The target is PRELI domain containing 2.

Target sequence: MVITVDATKLYKYPFERVVDMHLNKYPTPLEEHVRGIKTVEEKTDQISGIIYRRRIATCNNVIPKFLRKIHVLNVNDIYLEEESWLDLKHRIMNIKSRCLTWAQYATLHEVSVFRESALNPNWTEFCQQGSINVTGVGKLNRLFEVFAKSFFSEGVKKSVRIMETILEQRFGRPYS

Starting binder: DELEEEAEELFEELMERSEDSDDDSDEYIDAFIKLLILVAMMSPFEDFRGGGVSREFILEKFKKPIKVFLKLLQ

Predicted complex (target, then binder):
């Protein structure tokens, strides 16, 4: 079963500020469960100038302790991988993210784009598509789809509000 | 902490029903575990994208699967 969900958001800040904030926001008190992030690979294409980065985030296992009686759920850390391709000349950044932990049970990955808005060069458009692949759930496929879409939508809304908060704290009021 | 105690009581009830139920309960429990894994994968993943979440919000995310599967095992 493959589930696809989409999200878009307009940040009223210039591309460079939004991208800088995304890449440099961790660790932050606003993200209690992301303990740290490390760049494990970085290279610049000498012709295009595009900067590739691969980063690994170490996150807390958010499963409540009473559920960790189920042994497979009792892991110390959850690892996320983010790959980014930053093109400062064209003001676009492509991102691919995936969860490395529990990959044998489900595949969760996202593709995201930050780009200069066509409406205003001081604004940044964010577009994201999440993909979830879970097998072996039989007639419960519809139940999983409902949960996945609901949780993805709720999470994107919260992540956008955190990003807006950080942007305002660092750079002041949004650009009109 | 009443929210966590409520969720734990519901989970214990679910596990008791699964032990008392017929042969379909194993498939339901396997699906329940996969759903918990999915919720757990999505929550830090959302935080990594830039979302911070409260402990109460996380507990509510995990309570929903428990309630749904309690109904499935009635």
């Amino acid at each position: 079963m493959v589930i696809t969900v989409d999200a878009t958001k307009l940040y009223k800040y210039p591309f460079e500020r939004v991208v800088d904030m995304h890449l440099n926001k961790y660790p932050t008190p606003l993200e209690e469960h992301v303990r740290g992030i490390k760049t494990v690979e970085e290279k610049t294409d000498q012709i295009s100038g595009i900067i590739y980065r691969r980063r690994i985030a170490t996150c807390n296992n958010v499963i409540p302790k009473f559920l960790r009686k189920i042994h497979v759920l009792n892991v110390n850390d959850i690892y996320l991988e983010e790959e980014s391709w930053l093109d400062l000349k064209h003001r676009i950044m492509n991102i691919k993210s995936r969860c490395l932990t529990w990959a044998q049970y489900a595949t969760l990955h996202e593709v995201s784009v930050f780009r200069e808005s066509a409406l205003n060069p001081n604004w940044t458009e964010f577009c994201q598509q999440g993909s979830i692949n879970v097998t072996g759930v039989g007639k419960l496929n519809r139940l999983f789809e409902v949960f996945a879409k609901s949780f993805f939508s709720e999470g994107v809304k919260k992540s956008v509000r955190i990003m807006e908060t950080i942007l305002e704290q660092r750079f002041g009021r949004p650009y009109s | 902490d009443e929210l966590e105690e409520e969720a734990e009581e519901l989970f214990e009830e679910l596990m008791e029903r699964s032990e008392d139920s017929d042969d379909d309960s194993d498939e339901y429990i396997d699906a329940f575990i996969k759903l918990l894994i999915l919720v757990a994968m999505m929550s830090p993943f959302e935080d990594f994208r830039g979302g911070g979440v409260s402990r109460e919000f996380i507990l509510e995310k995990f309570k929903k699967p428990i309630k749904v599967f309690l109904k499935l095992l009635q």

None of these binders was made or tested; all structures and binding effects are computed predictions.

Do Y28D, L59I and F69I strengthen, weaken or preserve the starting binder's hold on the target?

Prediction: They weaken it greatly, so the starting binder remains the current lead. In binder helix 2, D28 turns a glancing contact with target K139 into a salt bridge. In helix 3, however, I59 only grazes target P64, and I69 keeps target L140 but loses L143. The lost hydrophobic packing may outweigh the new charge pair.

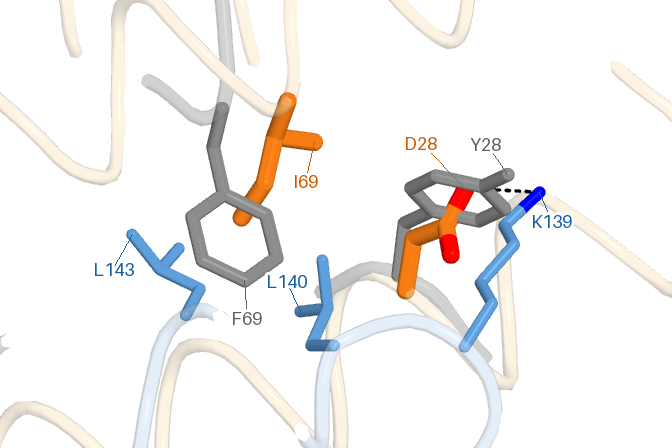
F69I and Y28D near target K139, L140 and L143, with old side chains gray, new ones orange and target residues blue. In every panel, a dashed line is a polar contact in that particular model; the discussion ignores those that don't recur across predictions.

Do K34A, S43N and F57W impair binding?

Prediction: Yes, binding is impaired, and the lead stands. In helix 2, A34 still meets target F144 but cannot make lysine's hydrogen bond to the T135 backbone. N43 settles closer to target V62, while W57 in helix 3 loosens against target K158. The missing hydrogen bond is one plausible cost.

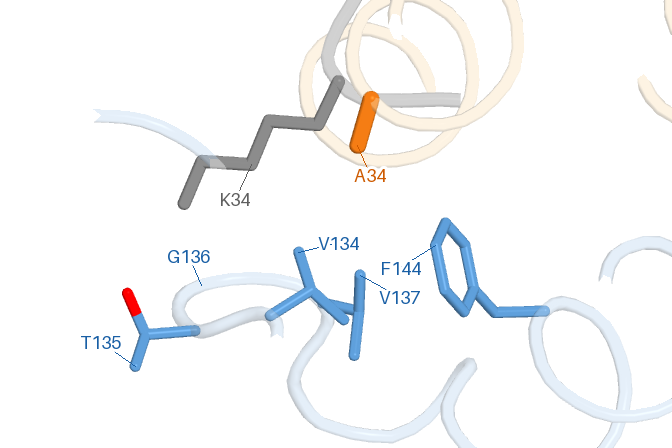
K34A near target T135 and F144.

Would L35M, F45M and F57Y be worth keeping?

Prediction: Yes, binding improves, and this mutant becomes the current lead. In helix 2, M35 adds target L143 to leucine's partners F144 and F147. M45 trades target L80 for C99, staying against the strand residues S97, R98, L108 and E110. Y57 keeps target K158. Flexible methionines may fit these surfaces better, though no mutation is isolated.

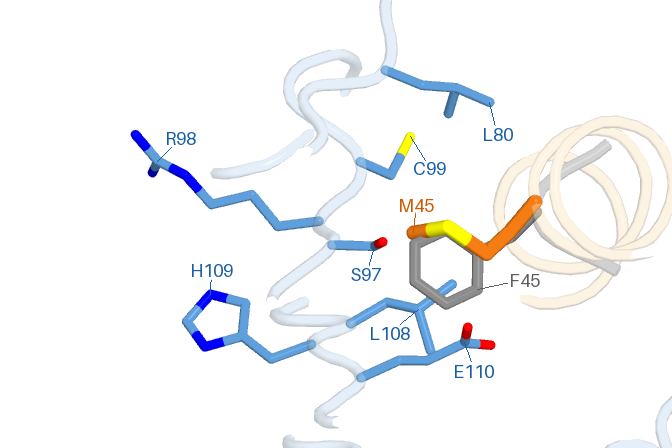
F45M near target L80, C99 and L108.

Are S43I, P44Y and F62M likely to make the binder stickier?

Prediction: Yes, likely stickier, and all three are carried forward. In helix 2, I43 rests against target F151, which serine only brushed. Y44 retains target C59, V62 and I78, adds L80 and hydrogen-bonds to the backbone of N60 and V62. Fuller packing here may offset helix 3, where M62 keeps target L67 but loses V62, I63 and P64.

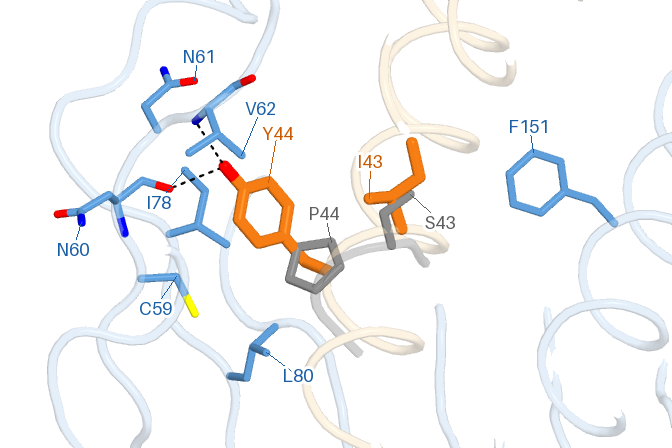
P44Y and S43I near target N60, V62, L80 and F151.

What is the best estimate for binding with E8K, S25T and I33T?

Prediction: It is roughly preserved, and the lead is unchanged. K8 in helix 1 lies against target F66 as glutamate did, suggesting that charge matters little there. In helix 2, position 25 has no lasting contact either way, and T33 still meets target I70.

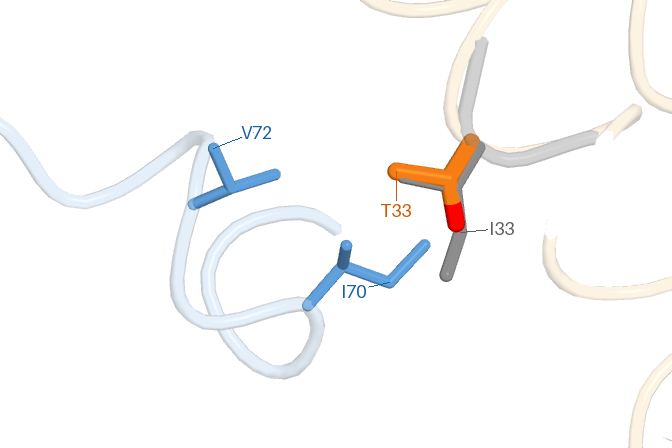
I33T near target I70 and V72.

Is binding harmed by F32Y, L38M, E46L and G50I?

Prediction: Yes, it suffers, and the mutant is dropped. In helix 2, Y32 remains peripheral, M38 adds target F144 and A148, and L46 forfeits the salt bridge to target K158. In the following loop, I50 reaches target K158, S159 and I162. Binder L36 and V39 lose hydrophobic partners, so the added bulk may disturb the helix's seating.

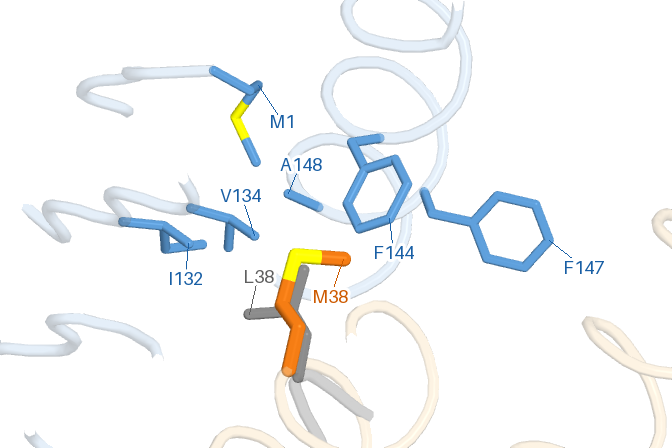
L38M near target I132, V134, F144 and A148.

If F11I, F32W and M42E were adopted, would they be worth keeping?

Prediction: No, binding declines sharply, and the lead stays. I11 in helix 1 loses target I70, which W32 now contacts. In helix 2, E42 puts a negative charge against target F151 and F152 and near E110. Burying a carboxylate beside a like charge is probably costly.

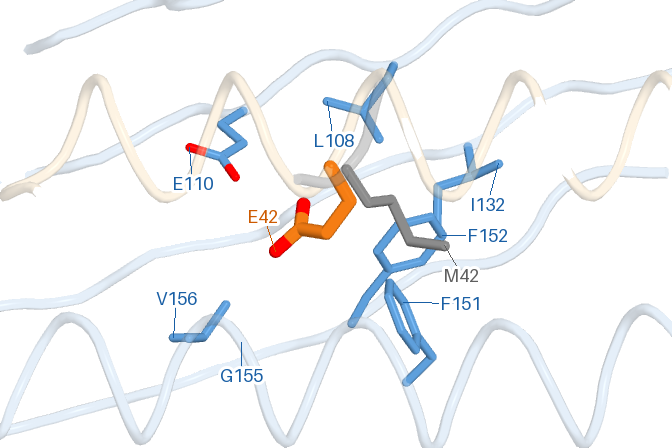
M42E near target E110, F151 and F152.

Should E8H, Y28R and Y57E make the binder stickier?

Prediction: No, likely unchanged, so the lead is retained. H8 keeps target F66. R28 gives up tyrosine's contacts with target K139 and L140, while E57 forms a salt bridge with target K158. These effects may cancel, or each may be small.

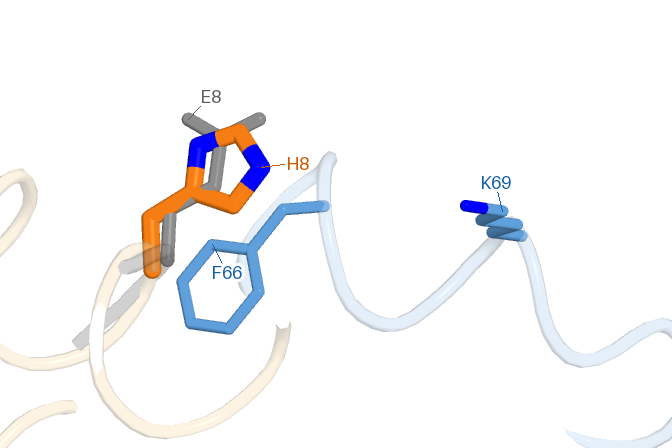
E8H near target F66 and K69.

Do E27F, V39T, Y44L and P65V strengthen, weaken or preserve binding?

Prediction: They strengthen it, making this mutant the current lead. Early in helix 2, F27 lies against target V137, K139 and L140, where glutamate had no stable partner. T39 keeps target F151 but loses F147. L44 holds target C59, V62 and I78, giving up L80 and tyrosine's hydrogen bonds. V65 still meets target F147 and should suit helix 3 better than proline. The new aromatic contact plausibly contributes, but credit cannot be assigned.

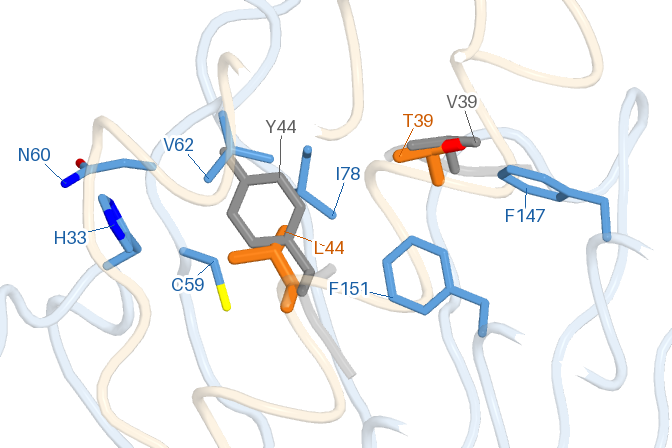
Y44L and V39T near target C59, V62, I78 and F151.

Do E46Q, D47A and G50S impair binding?

Prediction: No; binding is left about intact, and the lead stands. Late in helix 2, Q46 loses the salt bridge to target K158, and A47 exchanges a hydrogen bond to the target H33 backbone for contact with E31. In the loop, S50 hydrogen-bonds to target S159. These polar links appear replaceable.

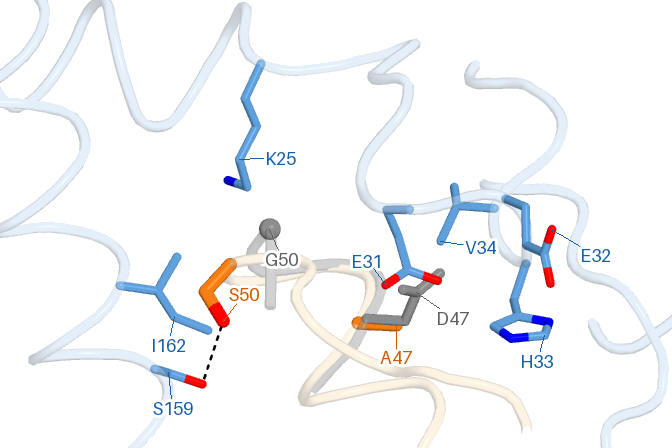
D47A and G50S near target E31, H33 and S159.

Would L36F, T39N, A40V and Y57F be worth adopting?

Prediction: No, binding declines, so they are discarded. In helix 2, F36 adds target I63, N39 shifts from target F151 to F147, and V40 adds target W102. F57 firms up against target F151. These contacts do not explain the decline, though larger side chains at 36 and 40 might crowd the interface.

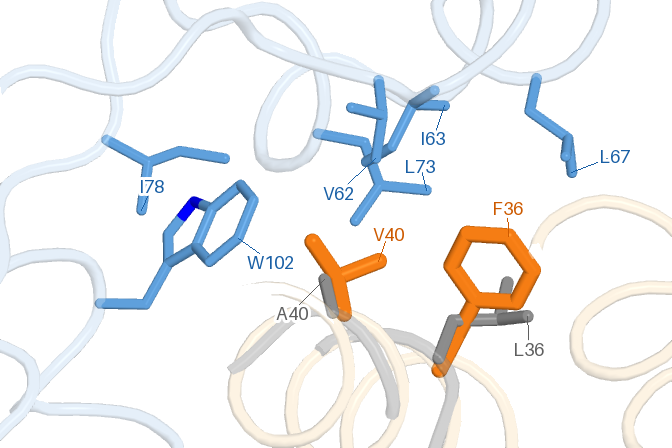
L36F and A40V near target I63, L67, L73 and W102.

Are E8K, A40G and R55K likely to make the binder stickier?

Prediction: No, likely about the same, and the lead is kept. K8 again meets target F66, and position 55 in helix 3 stays clear of the target. G40 only skims target I63, which alanine touched firmly, so that methyl group seems dispensable.

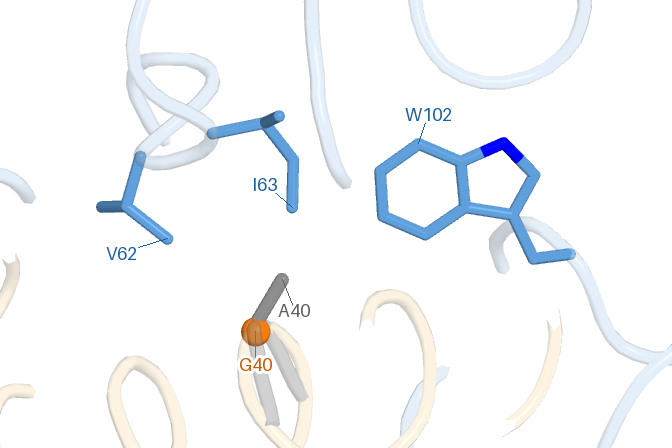
A40G near target V62 and I63.

What is the best estimate for binding with F11R, M41G and E46L?

Prediction: It weakens, leaving the lead in place. R11 loses target I70 and brings a positive charge near target K69. In helix 2, G41 all but empties the space methionine filled among target C99, W102, A106 and L108. L46 loses its salt bridge to target K158, but Q46 did too in a neutral mutant, so the other two mutations are likelier causes.

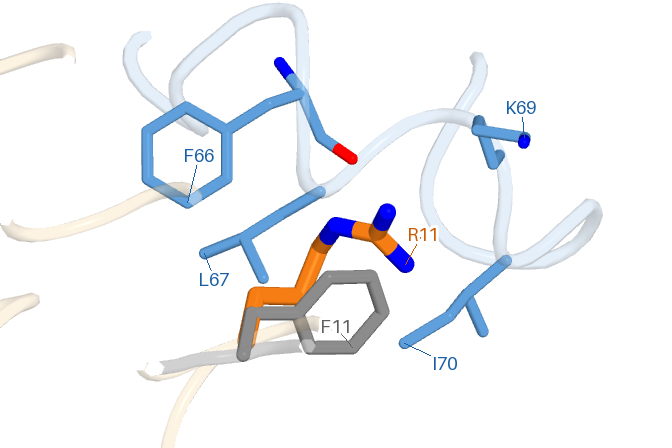
F11R near target F66, K69 and I70.

Is binding impaired by M42Q, R55Y and K61E?

Prediction: No; it is essentially intact, and the lead carries on. Q42 keeps target F151, trades F147 for L108 and hydrogen-bonds to the A148 backbone. In helix 3, Y55 brushes target E31 and P64, while E61 keeps target F151 but loses lysine's salt bridge to E154. Compared with E42, this suggests that position 42 tolerates polarity better than negative charge.

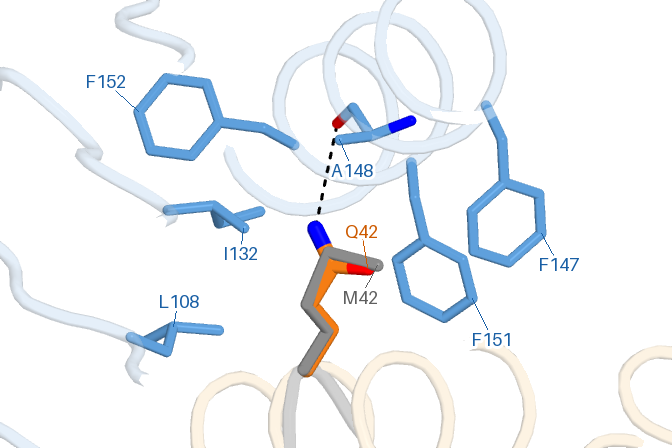
M42Q near target L108, A148 and F151.

If F11Q, L36M and R55E were adopted, would they be worth keeping?

Prediction: No, binding declines, and the lead stays. Q11 abandons target F66, L67 and I70, merely grazing K69. M36 adds target I63, and E55 just brushes target H33. Losing phenylalanine's hydrophobic cover is the most plausible cost.

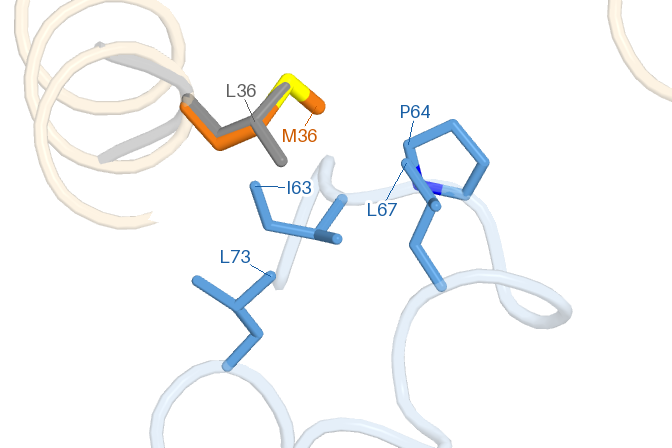
L36M near target I63, L67 and L73.

The current lead is the best design overall and is predicted to bind far better than the start. It carries E27F, L35M, V39T, S43I, P44L, F45M, F57Y, F62M and P65V.

Final binder: DELEEEAEELFEELMERSEDSDDDSDFYIDAFIKMLILTAMMILMEDFRGGGVSREYILEKMKKVIKVFLKLLQ

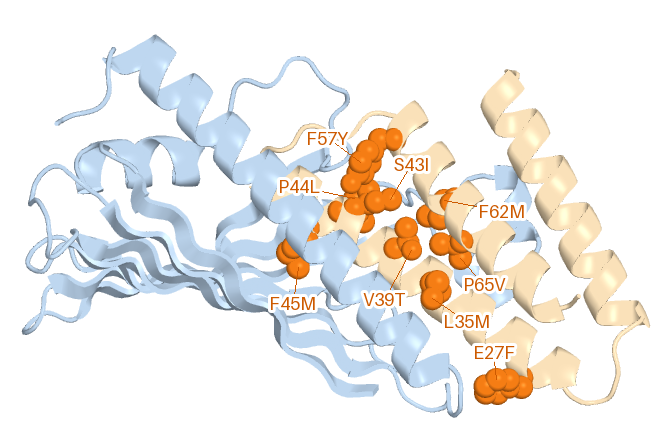
The final complex, with the target pale blue, the binder pale orange and side chains that differ from the start as orange spheres.

The predictions favor a largely hydrophobic interface centered on binder helix 2. There they favor an aromatic F27 against target V137 and L140, flexible M35 against target L143, F144 and F147, and M41 and M45 reaching the target's strands around L108. Aliphatic I43 and L44 cover target V62, and K34 bonds to the target T135 backbone. Binder F48, never varied, lies against target I37, A57 and L80. On the flanking helices, the favored designs keep F11 over target F66, L67 and I70, and F69 against target L140.

Binder position 8 accepts either charge, and the salt bridges from 46 and 61 appear optional. The predictions argue against replacing F11, stripping the side chain from 34 or 41, enlarging L36 or placing a negative charge at 42. Because mutations always came in groups, each of these preferences is an inference.